# A nanobody against a rubrerythrin-domain protein

Target sequence: MNTAAGRPGGHAMSEAKKQEMIKAIKDAIMVEIKGQQLYHHAATQTTDPQAKAMFEMLARDEDDHVRILMVQYKSLMEDGAINLDDVHPAEVDHGSQGVISDDFKKSIKRGEFEMAIIGIGCDLENKAIAYYKKHAAKTEDPDLKQLFTWLVEWEDGHLAQLMELERIYQDAYWADQGFSPM

Starting nanobody sequence: EVQLVESGGGLVQAGGSLRLSCAASGFTFRLSQFGWYRQAPGKQRVVVASITFEGSTSYSNSVKGRFTISRDNAKNTVYLQMNSLKPEDTAVYYCAKVRPGGYVYNLSAVSYWGQGTQVTVSS

Structure prediction before any mutation:
Amino acid sequence: MNTAAGRPGGHAMSEAKKQEMIKAIKDAIMVEIKGQQLYHHAATQTTDPQAKAMFEMLARDEDDHVRILMVQYKSLMEDGAINLDDVHPAEVDHGSQGVISDDFKKSIKRGEFEMAIIGIGCDLENKAIAYYKKHAAKTEDPDLKQLFTWLVEWEDGHLAQLMELERIYQDAYWADQGFSPM
Amino acid sequence: EVQLVESGGGLVQAGGSLRLSCAASGFTFRLSQFGWYRQAPGKQRVVVASITFEGSTSYSNSVKGRFTISRDNAKNTVYLQMNSLKPEDTAVYYCAKVRPGGYVYNLSAVSYWGQGTQVTVSS
């Protein structure tokens, strides 16, 4: 029987702290799955090509988040540690279109379905941000803190994109009702 | 607390070279992606090069083959090696931290900007 001598005497954490980290990662995965499902569904249902591109980008990012977190869950279960060297977001094609452009803003059409999805998405992103911020502040593990802080930054970007899209749809709605944005 | 401090700008003759540095602090450098942007007088700020946390790079067509972006995770520093400089490269150059998942051509994806360093290329 061979115990890894460096592990117990190096950076070993208590079993209680390990189990707390495992639960934090499992709960994070469940948070991301909600967004993953929302955006995949929205992408298949919308008839607005610009909204479809946006929902597909968000869905792809949520897929990445789930995959990254599952890798860390496995690392905790098997090795007792978060391993930031295993964090590998999908390579974004250089020059790919994943953000709102001026042309996209001009082409957005009024849509009740899209506005509802955006509202739910904003709520989910806010909850994810709050979850990651809380656990990043609470954890004593510097690698988990870094991982969750990094995910806060990513989800802040998602929230900003959704809020911009919401304003665009709201402006189109009011213009259709005879009001001009000031 | 987030800081990005550019250095290495200056006056150089056409055909010359400069190396810009961007010292970063206040965030997790190794998980961050970066870009170098430039703003010529009277023009909008545009990306010239970007680098992911894994080291994948991209370049605008105007600088491809002449400029090289790199990173040193041990020193928390991003570099832009600029060779074969032309007068049209004259601009203020900005180091930028780009959000994870952010598209570098969208300026709203930049979470923090440096203060900029002037590069002037004389003919």

The target is a bacterial rubrerythrin diiron-binding domain-containing protein. The site combines a helical surface bearing target Trp150, Glu153 and Trp154 with a largely looped stretch from Leu84 to Val99. At the start, binder Leu31 and Pro100 lie against the helix, while CDR2 meets the loop. All structures and binding outcomes here come from prediction, and none has been measured.

Residues are numbered sequentially along each chain, with no antibody scheme. Each variant is made from the reference, the best design so far, and compared with it.

## Around the binding loops

Is predicted binding lower or higher after L31E in CDR1 and S58R in CDR2?

Result: Much lower, with no reliable placement on the target. Binder Leu31 nestles against target Leu84, Val87 and Trp150, and its backbone hydrogen-bonds to Trp150. Binder Ser58 only grazes target His94. A carboxylate in that greasy patch is a plausible culprit, though the two mutations cannot be separated. The starting design remains the reference.

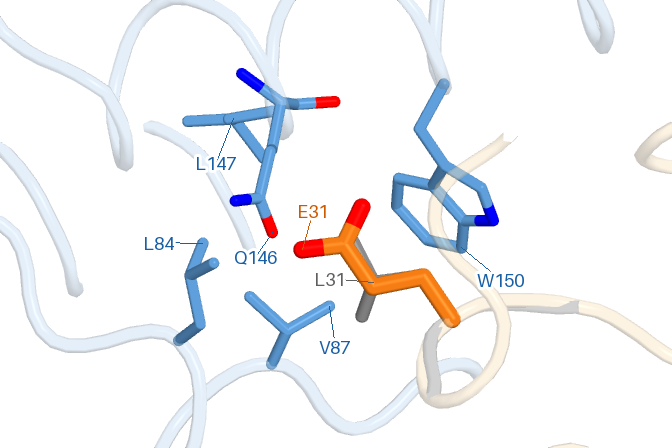
L31E is laid onto the earlier pose near target Leu84, Val87 and Trp150, with the old side chain gray, the new one orange and target residues blue. The close-ups each come from a single predicted structure, whose polar contacts are dashed; a bond that most other predictions lack is treated as absent in the text.

Are E54R in CDR2 and Y103L in CDR3, taken together, harmful or helpful to the complex?

Result: Harmful, by prediction, and neither is kept. The binder shifts. Its Glu54 hydrogen-bonds to target His88, whereas Arg54 rests on Pro89 and Glu91. Its Tyr103 bonds to the target's Gly95 backbone, whereas Leu103 lies against Ile100 and Gln161. Binder Arg30, Phe53 and Gly101 find new contacts, but Ser56 loses its hydrogen bond to target Glu91. The new arrangement apparently does not repay what is lost.

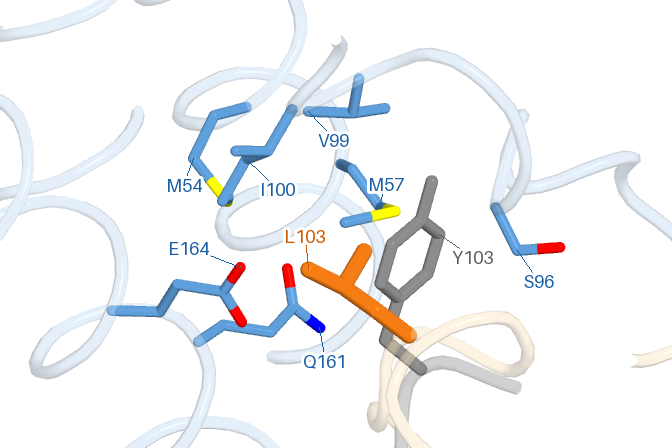
Y103L is shown near target Val99, Ile100 and Gln161, with the old binder laid onto the new pose.

If R99K went into CDR3, would the complex be more or less stable?

Result: Far less stable in the model, which finds no convincing binding position. Binder Arg99 only brushes target Glu153 and Gly157, and lysine preserves the charge, so the contacts do not explain a drop this large. Arg99 stays.

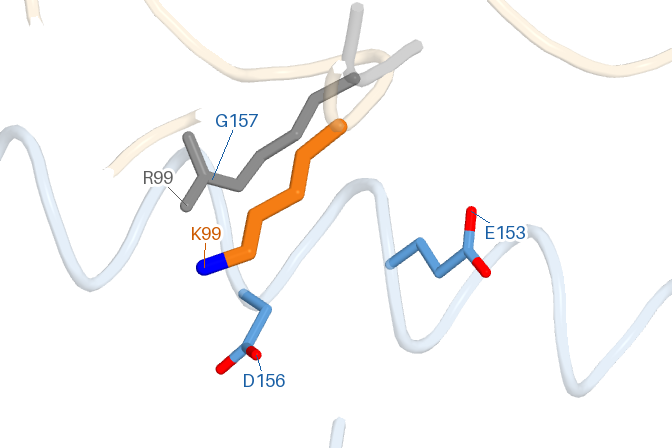
R99K is shown beside target Glu153, Asp156 and Gly157.

Say G101L goes into CDR3. Gain, loss, or no real change in binding?

Result: A large predicted loss, leaving the binder's position uncertain. Binder Gly101 makes only glancing contact with target Asp61 and Trp154. There may be no room for leucine, or the loop may need a backbone shape that glycine adopts easily. The reference keeps its glycine.

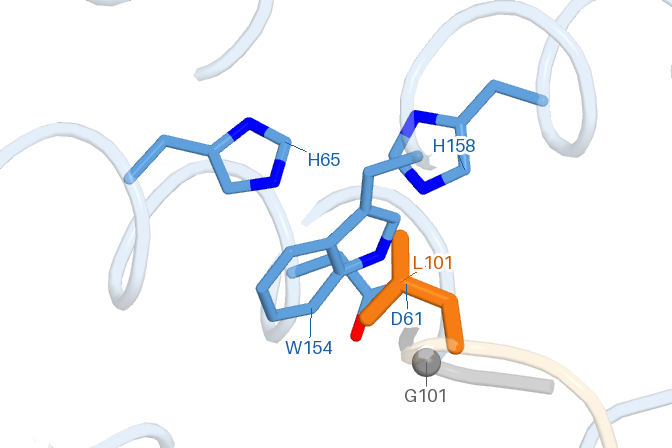
G101L is laid onto the earlier pose among target Asp61, His65, Trp154 and His158.

## The helical surface and the Leu84 patch

What would you expect if K97R were applied to CDR3?

Result: Expect much weaker binding, with no trustworthy complex emerging. Binder Lys97 forms a salt bridge with target Glu153. Arginine is also positive, but its longer reach and broad, flat tip may not fit the same space. Lys97 is retained.

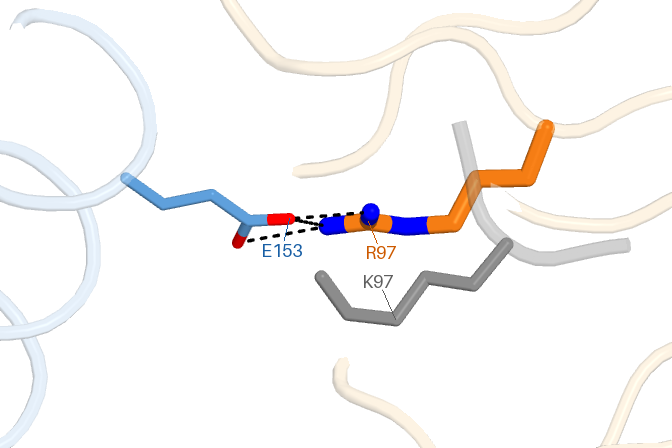
K97R is shown with target Glu153.

Is predicted binding lower or higher after L31I in CDR1?

Result: Much lower, and the binder no longer docks convincingly. Isoleucine matches leucine in size and is similarly hydrophobic, but it branches closer to the backbone. The patch formed by target Leu84, Val87 and Trp150 therefore seems to select for shape as well as greasiness. Binder Leu31 stays.

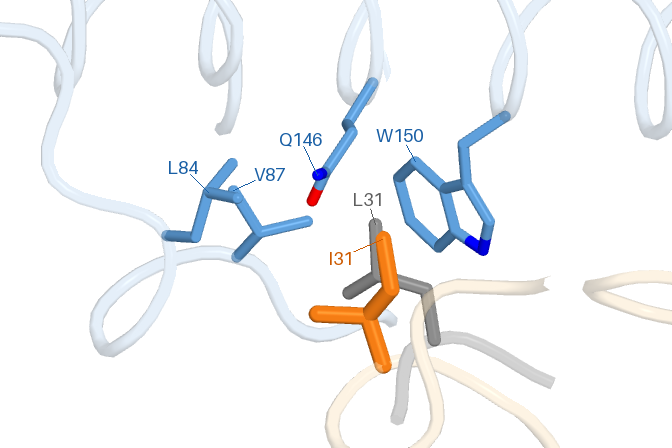
L31I is shown among target Leu84, Val87, Gln146 and Trp150.

Is R30Y, next door in CDR1, harmful or helpful to the complex?

Result: Very harmful in the prediction, which yields no dependable pose. Binder Arg30 merely skims target Leu84, too little to account for the result. The lost charge or the rigid ring could be responsible. The reference is unchanged.

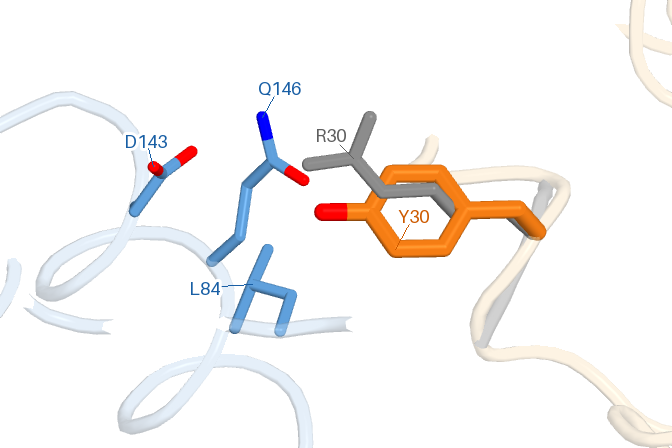
R30Y is laid onto the earlier pose near target Leu84, Asp143 and Gln146.

## The target loop from Val87 to Glu91

If F53N went into CDR2, would the complex be more or less stable?

Result: More stable, as modelled, and this variant becomes the reference. Binder Phe53 lies across target Val87, His88 and Pro89, while the packing of Asn53 is confined to Pro89. Binder Glu54 also ceases to sit close to the like charge of target Glu91. A small polar residue may let the loops settle with less repulsion, which could outweigh the lost packing.

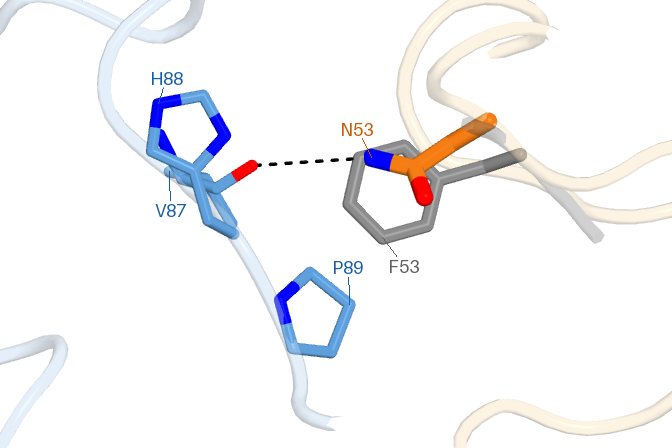
F53N is shown against target Val87, His88 and Pro89.

Say we put Q33K into CDR1. Gain, loss, or no real change?

Result: A predicted gain, carried forward with F53N. Binder Gln33 has no steady partner on the target, but Lys33 lies along target Glu91 and forms a salt bridge with it. Binder Thr52 also gains packing against Glu91, as does binder Leu31 against target Leu84. Giving the acidic side chain a positive partner is the likely benefit.

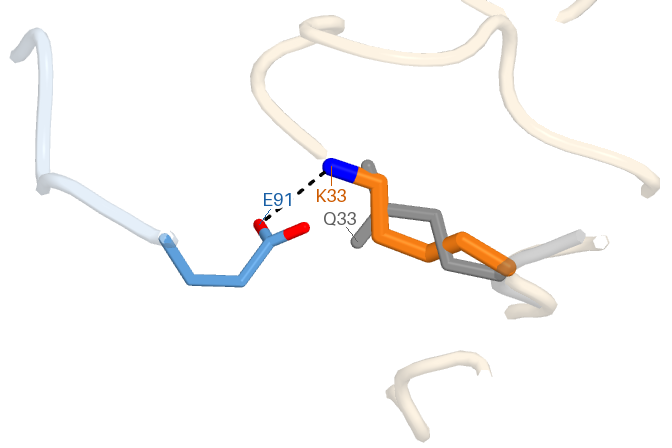
Q33K is shown with target Glu91.

What would you expect from K33V at that same position?

Result: Expect weaker binding, probably. Binder Val33 makes no lasting target contact, so the salt bridge to target Glu91 goes, along with the packing from binder Thr52. Neither neutral glutamine nor short, nonpolar valine does as well as lysine, which points to charge and reach. The reference keeps Lys33.

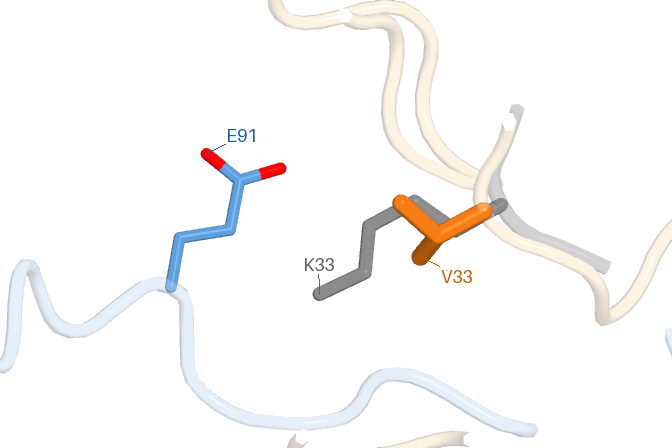
K33V is shown with target Glu91.

## CDR3 and CDR1, between loop and helix

Is predicted binding lower or higher after Y103G in CDR3?

Result: Neither; it is essentially the same, and the reference stands. Binder Tyr103 by now rests against target His94 and Gly95, while Gly103 scarcely reaches Ser96. Since the whole ring can go at no evident cost, its packing seems to contribute little on balance.

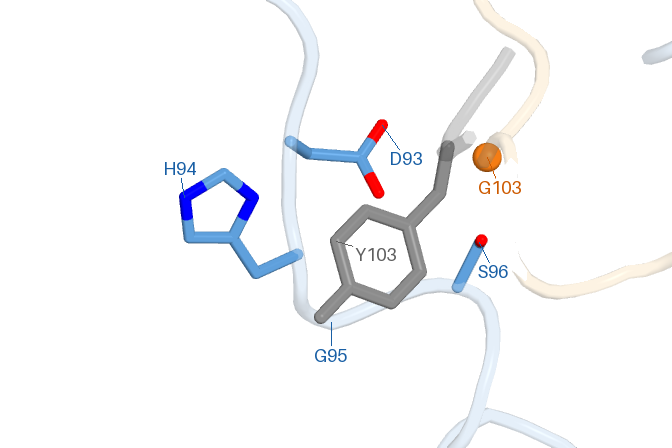
Y103G is shown beside target Asp93, His94, Gly95 and Ser96.

Is R99Y in CDR3 harmful or helpful to the complex?

Result: Strongly harmful, by prediction, so it is dropped. Binder Tyr99 presses against target Asp156 and Gly157, where arginine has only light contact with Glu153 and Gly157, and binder Ser108 gains a hydrogen bond to target Glu164. Meanwhile, the binder loses the Lys33 salt bridge to target Glu91, the Thr28 hydrogen bond to target Gln146 and the Leu31 packing against target Leu84. Accommodating the ring appears to pull CDR1 away from more valuable partners.

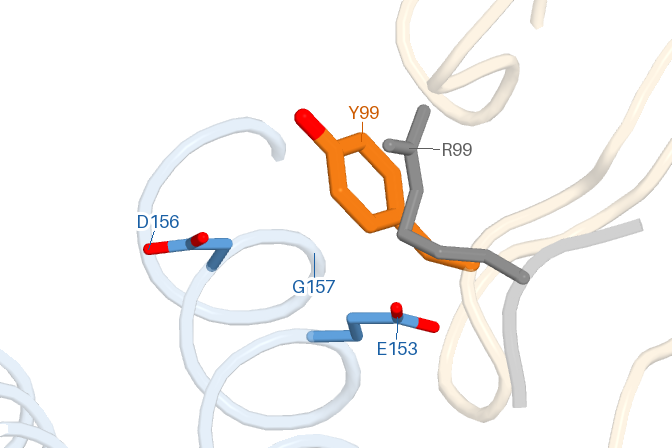
R99Y is shown beside target Glu153, Asp156 and Gly157.

If S32G in CDR1 and Y103N in CDR3 went in together, would the complex be more or less stable?

Result: More stable in the model, and both join the reference. Binder position 32 has no steady target contact before or after. Binder Asn103 keeps the packing against target His94 and trades packing against Gly95 for a hydrogen bond to its backbone.

Elsewhere, binder Ser58 gains a hydrogen bond to target Asp93, the backbone of binder Gly101 bonds to target Glu91, and binder Tyr105 settles against Gly95. Binder Asn53 gives up a hydrogen bond to the target's Val87 backbone. A better polar match along the loop may explain the gain, but neither mutation can take the credit alone.

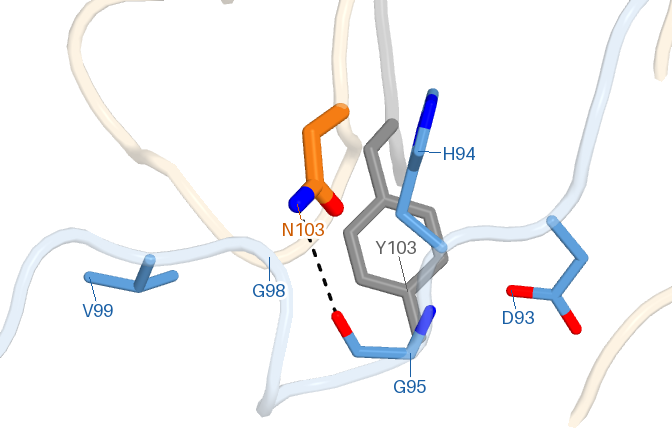
Y103N is shown near target Asp93, His94 and Gly95.

Say we introduce L31Y in CDR1 and P100L in CDR3. Gain, loss, or no real change?

Result: A large predicted loss, with no credible bound arrangement. Binder Leu31 and Pro100 both lean on target Trp150, and Pro100 also covers Glu153 and Trp154. Larger side chains may crowd this surface, and removing proline may loosen CDR3, though their shares are unknown. Neither mutation is kept.

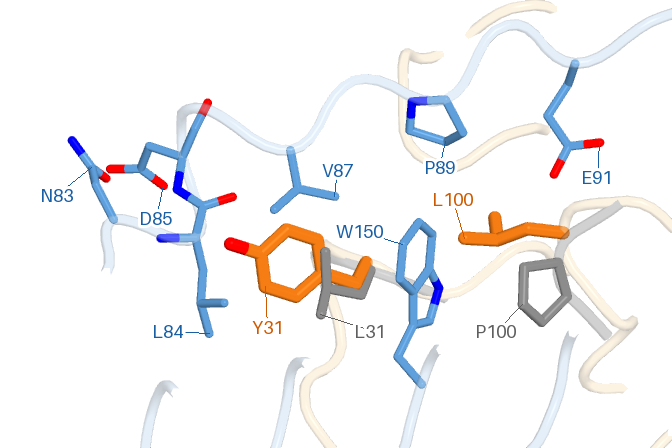
L31Y and P100L are laid onto the earlier pose near target Leu84, Val87, Pro89 and Trp150.

What would you expect if R99K were applied to CDR3 of the present reference?

Result: Expect roughly unchanged binding, so Arg99 stays. Binder Arg99 now lies against target Glu153, while Lys99 only brushes Glu153 and Asp156. The same mutation is predicted to be very damaging in the starting design. Perhaps the contacts added along the target loop now hold the binder well enough to tolerate it.

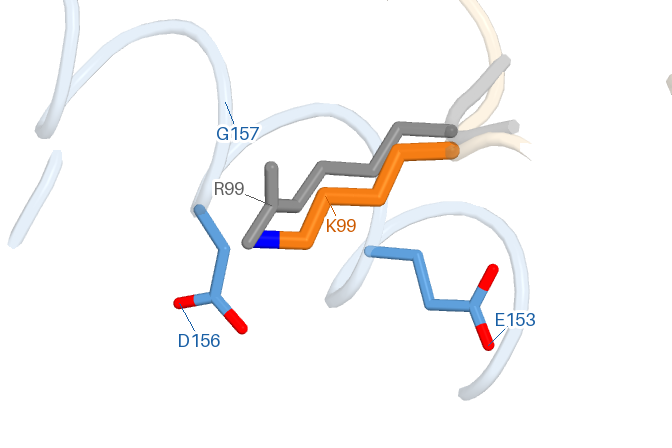
R99K is shown near target Glu153, Asp156 and Gly157.

## The whole interface

The best design carries S32G, Q33K, F53N and Y103N. It is predicted to bind far better than the starting nanobody, and its interface is modelled with confidence.

Final sequence: EVQLVESGGGLVQAGGSLRLSCAASGFTFRLGKFGWYRQAPGKQRVVVASITNEGSTSYSNSVKGRFTISRDNAKNTVYLQMNSLKPEDTAVYYCAKVRPGGNVYNLSAVSYWGQGTQVTVSS

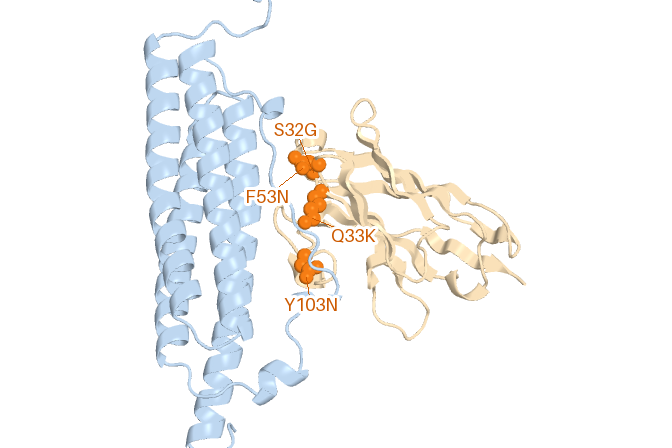
The final complex shows the target in pale blue and the binder in pale orange, with the side chains changed by S32G, Q33K, F53N and Y103N as orange spheres.

What does this target want from a binder? Around its Trp150, the predictions favor closely fitting nonpolar side chains: leucine at binder position 31 and, on less direct evidence, proline at 100. They favor lysines at binder positions 33 and 97 to pair with target Glu91 and Glu153. Along the target loop they lean toward small polar residues, with asparagine at binder position 53, and asparagine at 103 in company with glycine at 32.

The predictions argue against aromatic rings in place of binder Arg30 or Arg99, bulk at Gly101, and loss of the charge at Lys33. They also favor caution with conservative swaps such as L31I and K97R, and judging a mutation such as R99K in the design that will actually carry it.